Researcher: The target is a dinitrogenase iron-molybdenum cofactor biosynthesis domain-containing protein from Desulfobacterales, possibly just one domain of it.

Target sequence: MIRIAIPVFHKRVSPVLDNCTRLLIIDFDQDSEISRQEISLVKFSLVERFNLIKKMNVNVIICCAISEVMDYMIHGTDIQLICGIVGDVNQVLAAHLSNQLDDASFNMPG

Starting minibinder: MARDSLDDVLLRLAAFLDDPDPSEDVLEELKEEFPSQDSEAIEKAFRFVLKARKDPEKRRELQREAHRKAREKGYRWR

Structure prediction before any mutation:
Amino acid sequence: MIRIAIPVFHKRVSPVLDNCTRLLIIDFDQDSEISRQEISLVKFSLVERFNLIKKMNVNVIICCAISEVMDYMIHGTDIQLICGIVGDVNQVLAAHLSNQLDDASFNMPG
Amino acid sequence: MARDSLDDVLLRLAAFLDDPDPSEDVLEELKEEFPSQDSEAIEKAFRFVLKARKDPEKRRELQREAHRKAREKGYRWR
Repeated sequence: MIRIAIPVFHKRVSPVLDNCTRLLIIDFDQDSEISRQEISLVKFSLVERFNLIKKMNVNVIICCAISEVMDYMIHGTDIQLICGIVGDVNQVLAAHLSNQLDDASFNMPG
Repeated sequence: MARDSLDDVLLRLAAFLDDPDPSEDVLEELKEEFPSQDSEAIEKAFRFVLKARKDPEKRRELQREAHRKAREKGYRWR
């Protein structure tokens, strides 16, 4: 089972993990989604966000931008961090499962 | 701390630059997320981005501006 966390704003990947207001948590067994939940982060500090992600046993983070501090904290864990991702969350998840996230349509230019 | 910069509102709106039809409840969420910002300024930014992004050249300019502001704030994606 793989647990993926994505910062979201509406149906899209939120631009910055550090200040996103909602975190989508999705559980997969192989290629089958078995659950999803959204967690409000509105009142969470940077450290509280990181501690939540760890406490929930997240395996993969798919996001766009993050701060150096958040990057450093995640780098101290075994969580896989995939940065620079943009687009519709469901399309991003489908692309991740089919190993197509490197397509230009899902990545920030530059 | 508070996320009270209009730049932060514009960064959040960058998520919709290539969305063909974003929901009107995005505006209400923005007002709730940035309560110390002038609601009228938030609405003007929202309407401006939604209108301007329909032009591909302006959309690309808005994307570059959002990326530049994110880097100025110390955010990274590589």

What is the site like?

Modeller: It is mostly loops, mixing nonpolar target residues such as F9, P15 and M108 with polar and charged ones such as N19, R22 and E68. Every structure and binding effect here is computed, not measured. Each step mutates the parent, meaning the best binder so far.

Researcher: Can you tell me whether A15->P, D19->R and R76->L improve affinity?

Modeller: No, predicted affinity drops sharply. In the parent, A15's backbone hydrogen-bonds to target R12, D19 lies against that arginine, and R76 forms salt bridges with target E68 and D71. The variant cannot be placed reliably. Proline may distort helix 1, arginine may repel target R12, and leucine cannot pair with acids.

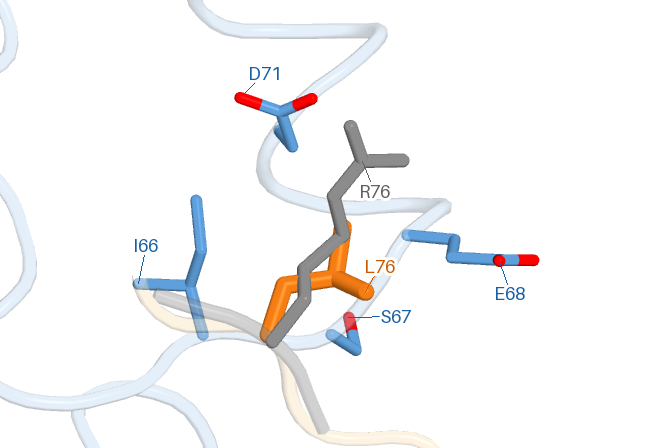
R76->L beside target I66, E68 and D71, with the old side chain gray, the new one orange and target residues blue. Only one of the repeated predictions is pictured each time, with dashes for its possible hydrogen bonds; the text counts only contacts that most of the models share.

Researcher: I'm worried E29->W, E33->L and H67->W might wreck binding. Should I be?

Modeller: Binding is predicted to worsen, yes. The two helix 2 glutamates hydrogen-bond to target H10 and T21, whereas their replacements offer only packing. In helix 4, W67 trades target P109 for P15 and C64. The lost hydrogen bonds may outweigh the added nonpolar surface.

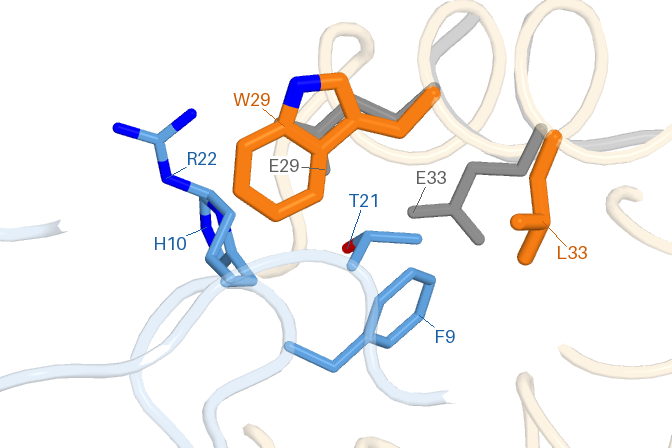
E29->W and E33->L near target F9, H10, T21 and R22.

Researcher: Would the binder bind better or worse after E33->A, Y75->N and R76->K?

Modeller: Far worse, by prediction, with no dependable bound arrangement. Alanine cannot keep E33's hydrogen bond to target T21, and asparagine probably cannot cover target V16, D18, I66 and S67 as the Y75 ring does. Lysine keeps the charge but may span two acids less well.

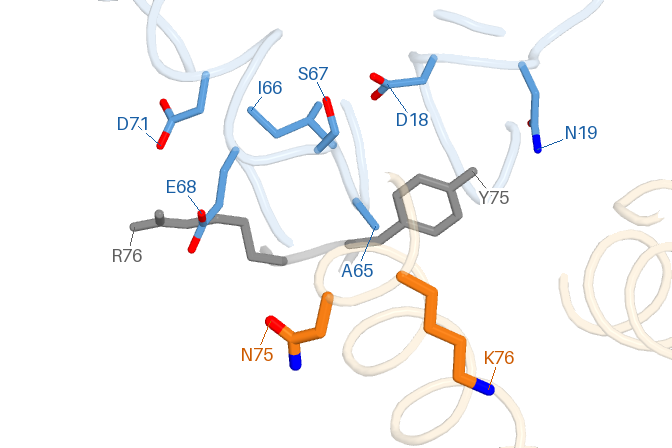
R76->K and Y75->N, overlaid on the parent's pose, near target D18, I66, E68 and D71.

Researcher: Do F16->W and P22->D improve affinity?

Modeller: Yes, predicted affinity improves, and this becomes the parent. The contacts don't explain why. F16 in helix 1 rests against target F9, H10 and R12, while W16 only grazes the latter two, and loop position 22 makes no lasting contact either way. Binder D8 gains a hydrogen bond to target N19, but binder D18 loses a salt bridge.

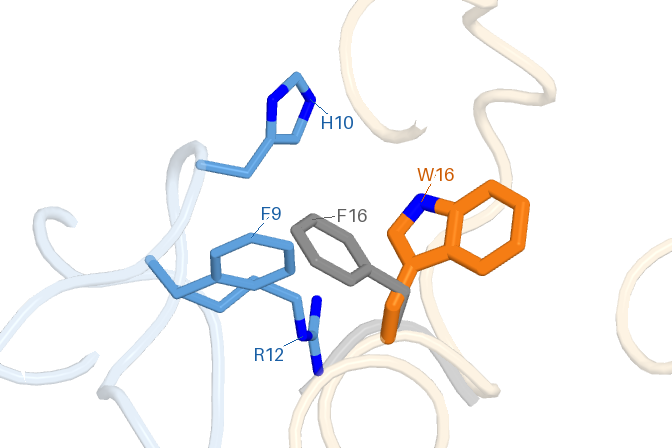
F16->W beside target F9, H10 and R12.

Researcher: Should I worry that L11->I and R12->Q might spoil binding?

Modeller: Yes, binding is expected to weaken. In helix 1, L11 sits against target P15, which isoleucine only brushes. Q12 hydrogen-bonds to target S14 instead of N19, and binder D8 also lets go of N19. Either mutation could be responsible.

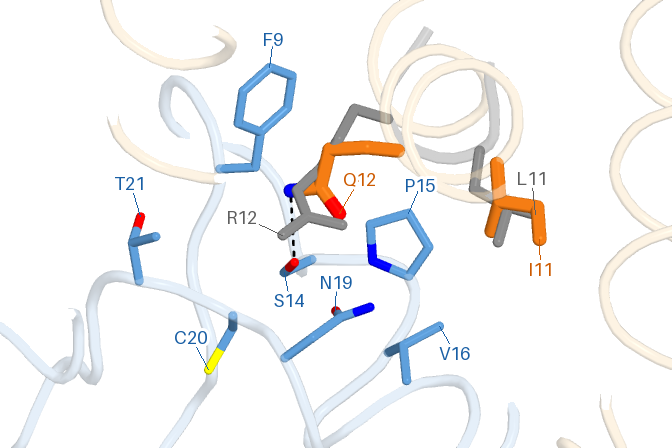
R12->Q and L11->I near target F9, S14, P15 and N19.

Researcher: Is binding better or worse with R12->N and R76->Y?

Modeller: Much worse, as modelled. N12 still meets target F9 and P15 but lacks arginine's hydrogen bonds to N19. Y76 keeps the backbone bond to target I66, replacing the salt bridges with packing and a hydrogen bond to D71. Weakening both polar patches together may be the cost.

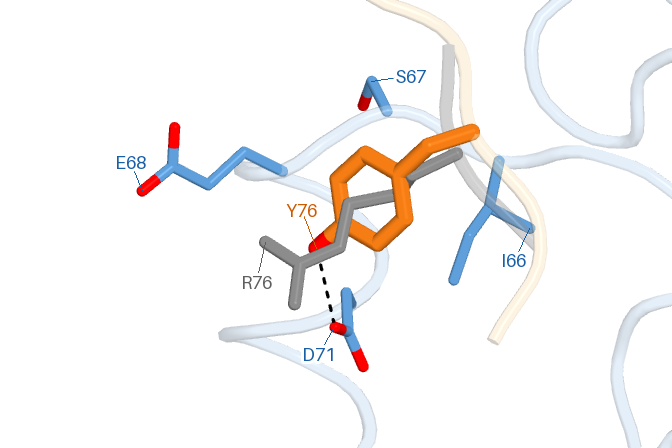
R76->Y beside target I66, S67, E68 and D71.

Researcher: Tell me whether A2->I, D4->Y and R76->Y raise affinity.

Modeller: No, computed affinity is steady, so the parent stays. Loop positions 2 and 4 now engage the target: I2 touches N19 and R49, while Y4 hydrogen-bonds to R49 and the N19 backbone. These gains may offset the salt bridges that Y76 gives up.

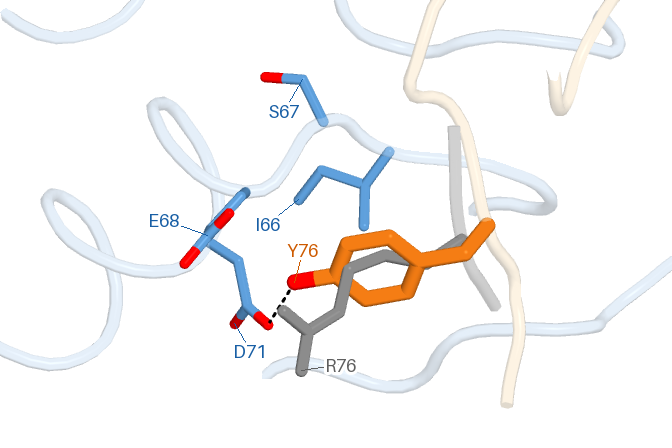
R76->Y with target I66, S67, E68 and D71.

Researcher: I'm concerned A15->S and R78->M could hurt binding. Should I be?

Modeller: Yes, the prediction is weaker binding, though the contacts hardly show why. S15 keeps alanine's contacts with target R12 and P15, and the binder's terminal residue only skims the target before and after. Serine may suit a helix, or the nonpolar P15 surface, less well.

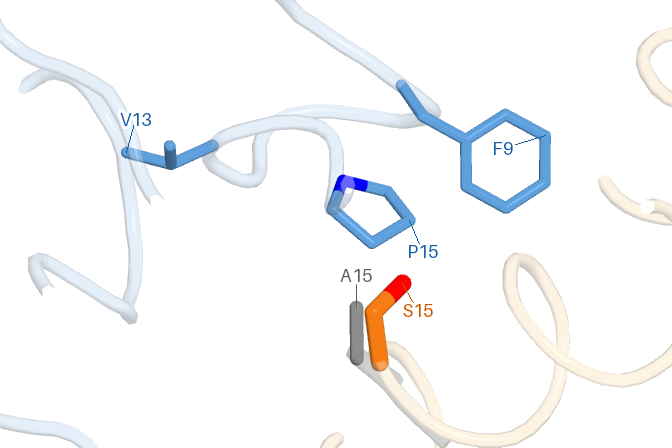
A15->S near target F9, V13 and P15.

Researcher: After R12->V and L30->Q, would the binder hold the target more tightly or less?

Modeller: Far less tightly in the prediction, and no convincing complex emerges. Valine cannot supply arginine's hydrogen bonds to target N19, and glutamine puts a polar amide where L30 in helix 2 meets the target's F9 ring.

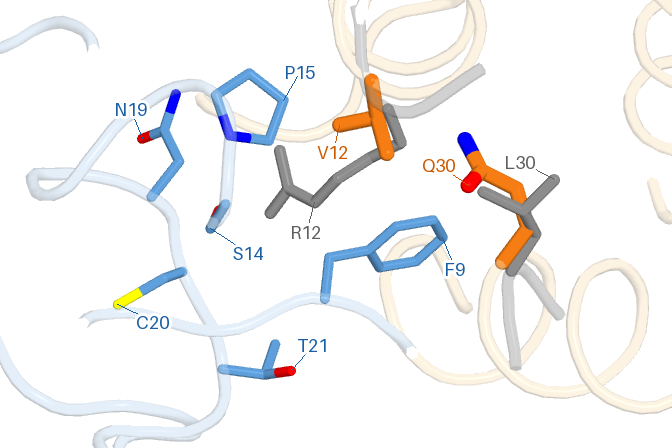
R12->V and L30->Q near target F9, P15 and N19.

Researcher: Does affinity improve with L11->V and D19->E?

Modeller: No, modelled affinity drops. The binder's loop glutamate preserves the salt bridge to target R12. Valine, like isoleucine earlier, scarcely reaches target P15, and binder D8 again loses its bond to target N19. That suggests beta-branched residues fit position 11 poorly, though neither appears alone.

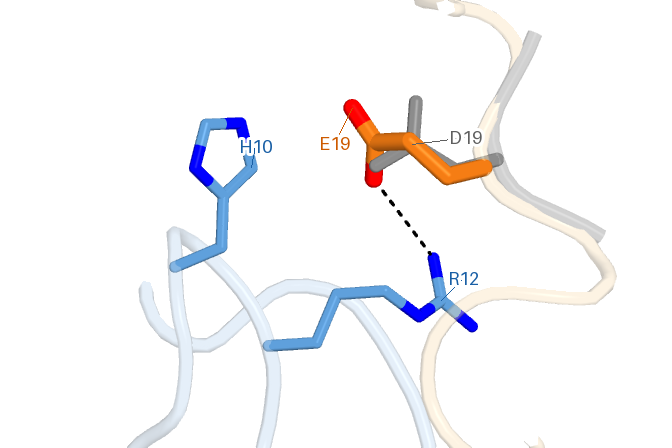
D19->E beside target H10 and R12.

Researcher: Is there reason to fear V26->I, A70->M and R76->Y?

Modeller: No, they are predicted to leave binding about the same, and the parent stays. I26 touches target F9 and H10 just as valine does. M70 reaches from helix 4 to target P15, which alanine misses, perhaps compensating for the charge lost at position 76.

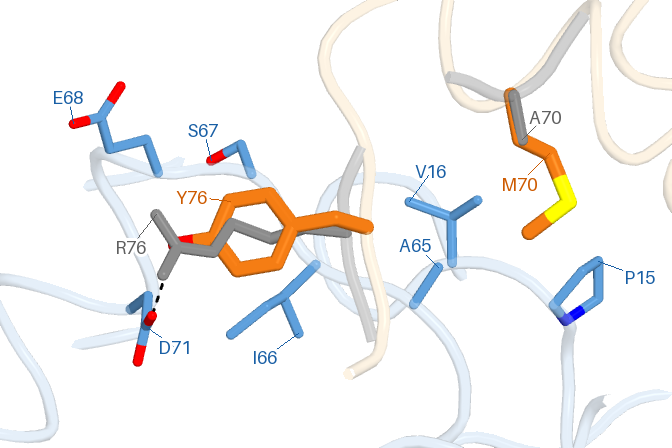
R76->Y and A70->M near target P15, V16, E68 and D71.

Researcher: Better or worse after R12->N and R78->N?

Modeller: Worse, according to the prediction. Target N19 loses its hydrogen bonds from binder positions 12 and 8, and binder D19 loses its salt bridge to target R12. Position 78 gives up only a glancing contact, so those polar losses seem the likelier cause.

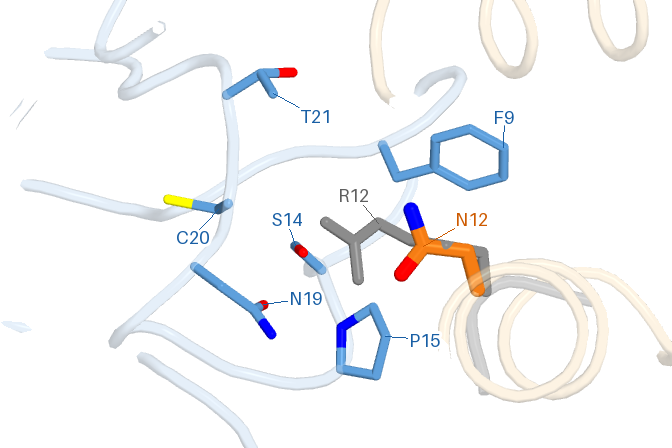
R12->N near target F9, P15 and N19.

Researcher: Can you say whether D4->Y, E33->D and A70->M improve affinity?

Modeller: Yes, predicted affinity rises, and all three carry forward. Where D4 has no stable contact, Y4 lies against target N19, T21 and V42, hydrogen-bonding to R49 and the N19 and C20 backbones. The shorter D33 leaves target F9, keeps the T21 bond and gains a salt bridge to R22. M70 covers target P15 and V16. Any of them may contribute.

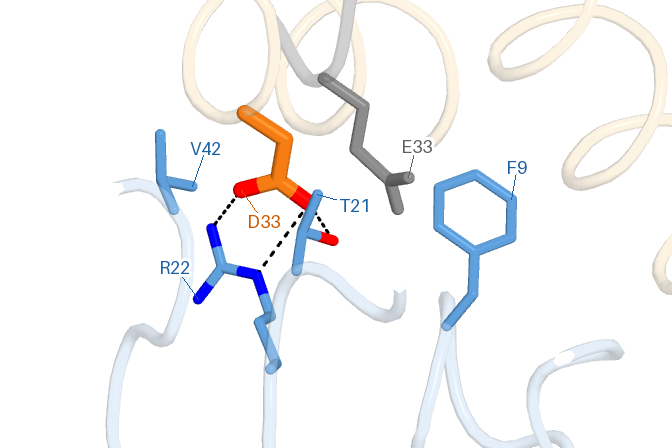
E33->D beside target F9, T21 and R22.

Researcher: I'm worried E29->K and L30->E might damage binding. Should I be?

Modeller: Yes, binding is predicted to worsen greatly. K29 abandons glutamate's hydrogen bonds to target H10. E30 finds target H10 and R22 but puts a charge against F9, which is probably costly. Binder Y4 also loses its bonds to target N19 and R49.

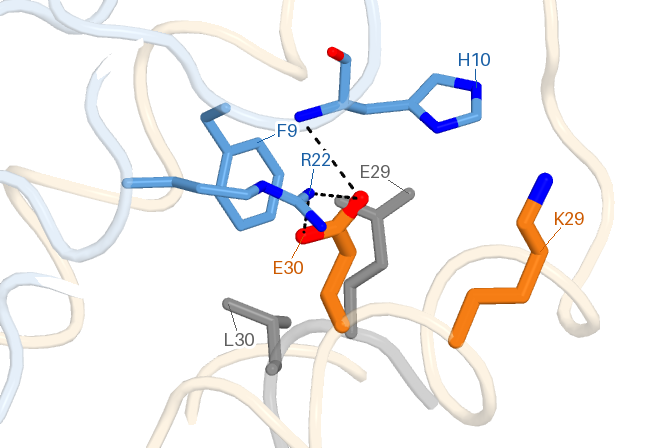
L30->E and E29->K near target F9, H10 and R22.

Researcher: Would it bind better or worse with L30->N and R78->L?

Modeller: Far worse, as computed. N30 still touches target F9, but a small amide is presumably a poorer partner for that ring than leucine. L78 loses the hydrogen bond that arginine makes to the target G110 backbone in this parent, and binder E29 loosens its hold on target H10.

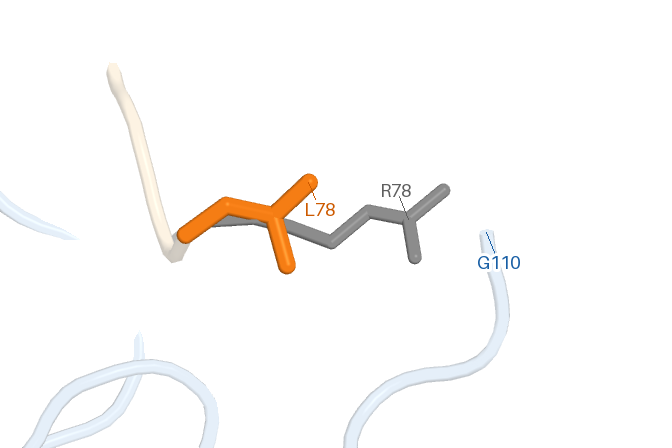
R78->L beside target G110.

Researcher: Do A2->F and H67->Y increase affinity?

Modeller: No, expected affinity holds steady, so neither is kept. F2 settles against target N19, where alanine only skirts the nearby surface. Y67 meets target M108 and P109 as histidine does, suggesting either ring can serve.

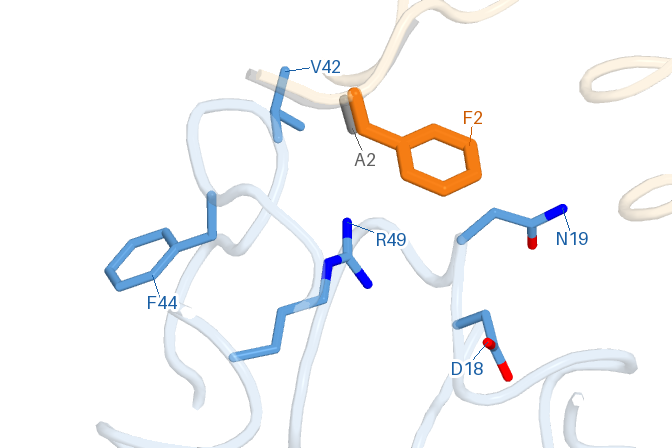
A2->F near target N19, V42 and R49.

Researcher: Should I be uneasy about Y4->M, G74->S and W77->F?

Modeller: Yes, a large loss of binding is predicted. M4 retains none of tyrosine's contacts, a plausible cause. In the binder's terminal loop, S74 stays peripheral, while F77 keeps target A65 and M108 and adds a backbone bond to G84. However, binder Y75 loses target D18, and binder R76 its salt bridge to E68.

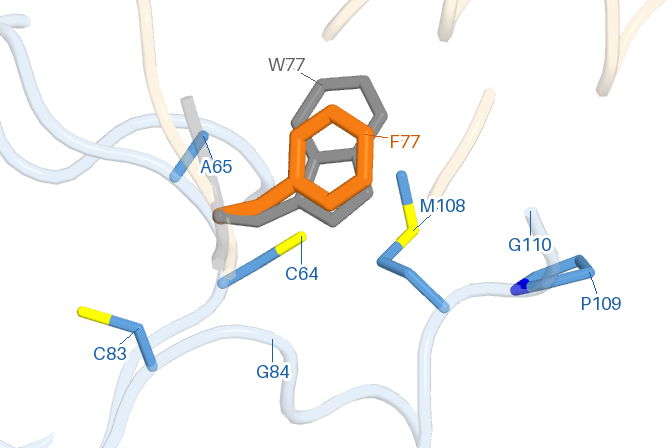
W77->F near target A65, G84 and M108.

Researcher: Is the binder better or worse off with D33->W and R76->N?

Modeller: Much worse in predicted binding. Both mutations remove salt bridges, to target R22 at position 33 and to E68 and D71 at position 76. The bulky W33 also lies on target N19 and T21, apparently displacing binder Y4 from them.

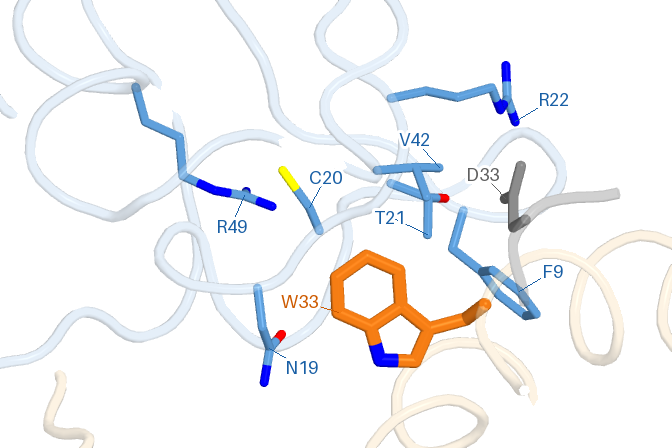
D33->W near target N19, T21 and R22.

Researcher: Can you tell me whether A2->I and R12->N improve affinity?

Modeller: Yes, modelled affinity improves, and both are kept. I2 rests against target S45, which alanine only brushes. N12 stays on target F9 and hydrogen-bonds to S14 instead of N19, while binder R76 loses its E68 salt bridge. R12->N appears in losing steps earlier, so perhaps Y4's hold on target N19 now makes arginine dispensable, or I2 outweighs its loss.

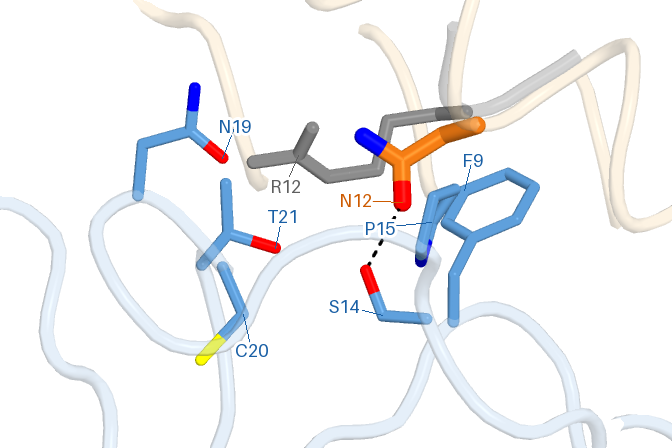
R12->N beside target F9, S14 and N19.

Researcher: Which design is best overall?

Modeller: That one, with a confidently modelled interface and far better predicted binding than the start. It carries A2->I, D4->Y, R12->N, F16->W, P22->D, E33->D and A70->M.

Final sequence: MIRYSLDDVLLNLAAWLDDPDDSEDVLEELKEDFPSQDSEAIEKAFRFVLKARKDPEKRRELQREAHRKMREKGYRWR

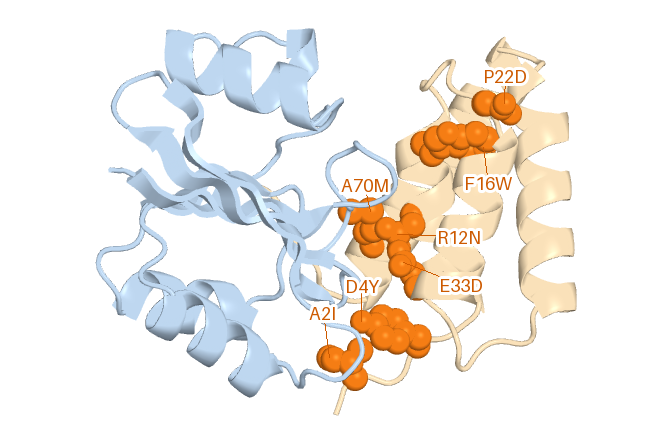
The final complex, with the target pale blue, the binder pale orange and side chains that differ from the start as orange spheres.

Researcher: What does this target want from a binder?

Modeller: Mutations always come in groups here, so individual preferences are inferences. The predictions favor nonpolar cover for target F9 and P15, supplied by binder L30, A15 and M70, with leucine retained at 11. They favor tyrosine at binder position 4, combining packing with hydrogen bonds around target N19 and R49, and rings at 67, 75 and 77 against the target's I66 and M108 region.

Around that packing, they favor matched polar partners: binder E29 for target H10, D33 for target T21 and R22, and R76 for the target's acidic E68 and D71 patch. Tyrosine at 76 breaks even only alongside new contacts elsewhere, and asparagine at 12 comes out ahead only with I2, on a parent carrying Y4, D33 and M70.

The predictions argue against polar residues at binder position 30, beta-branched ones at 11, proline or serine at 15, replacing the acids at 29 and 33 with nonpolar or positive side chains, and removing the tyrosines at 4 and 75.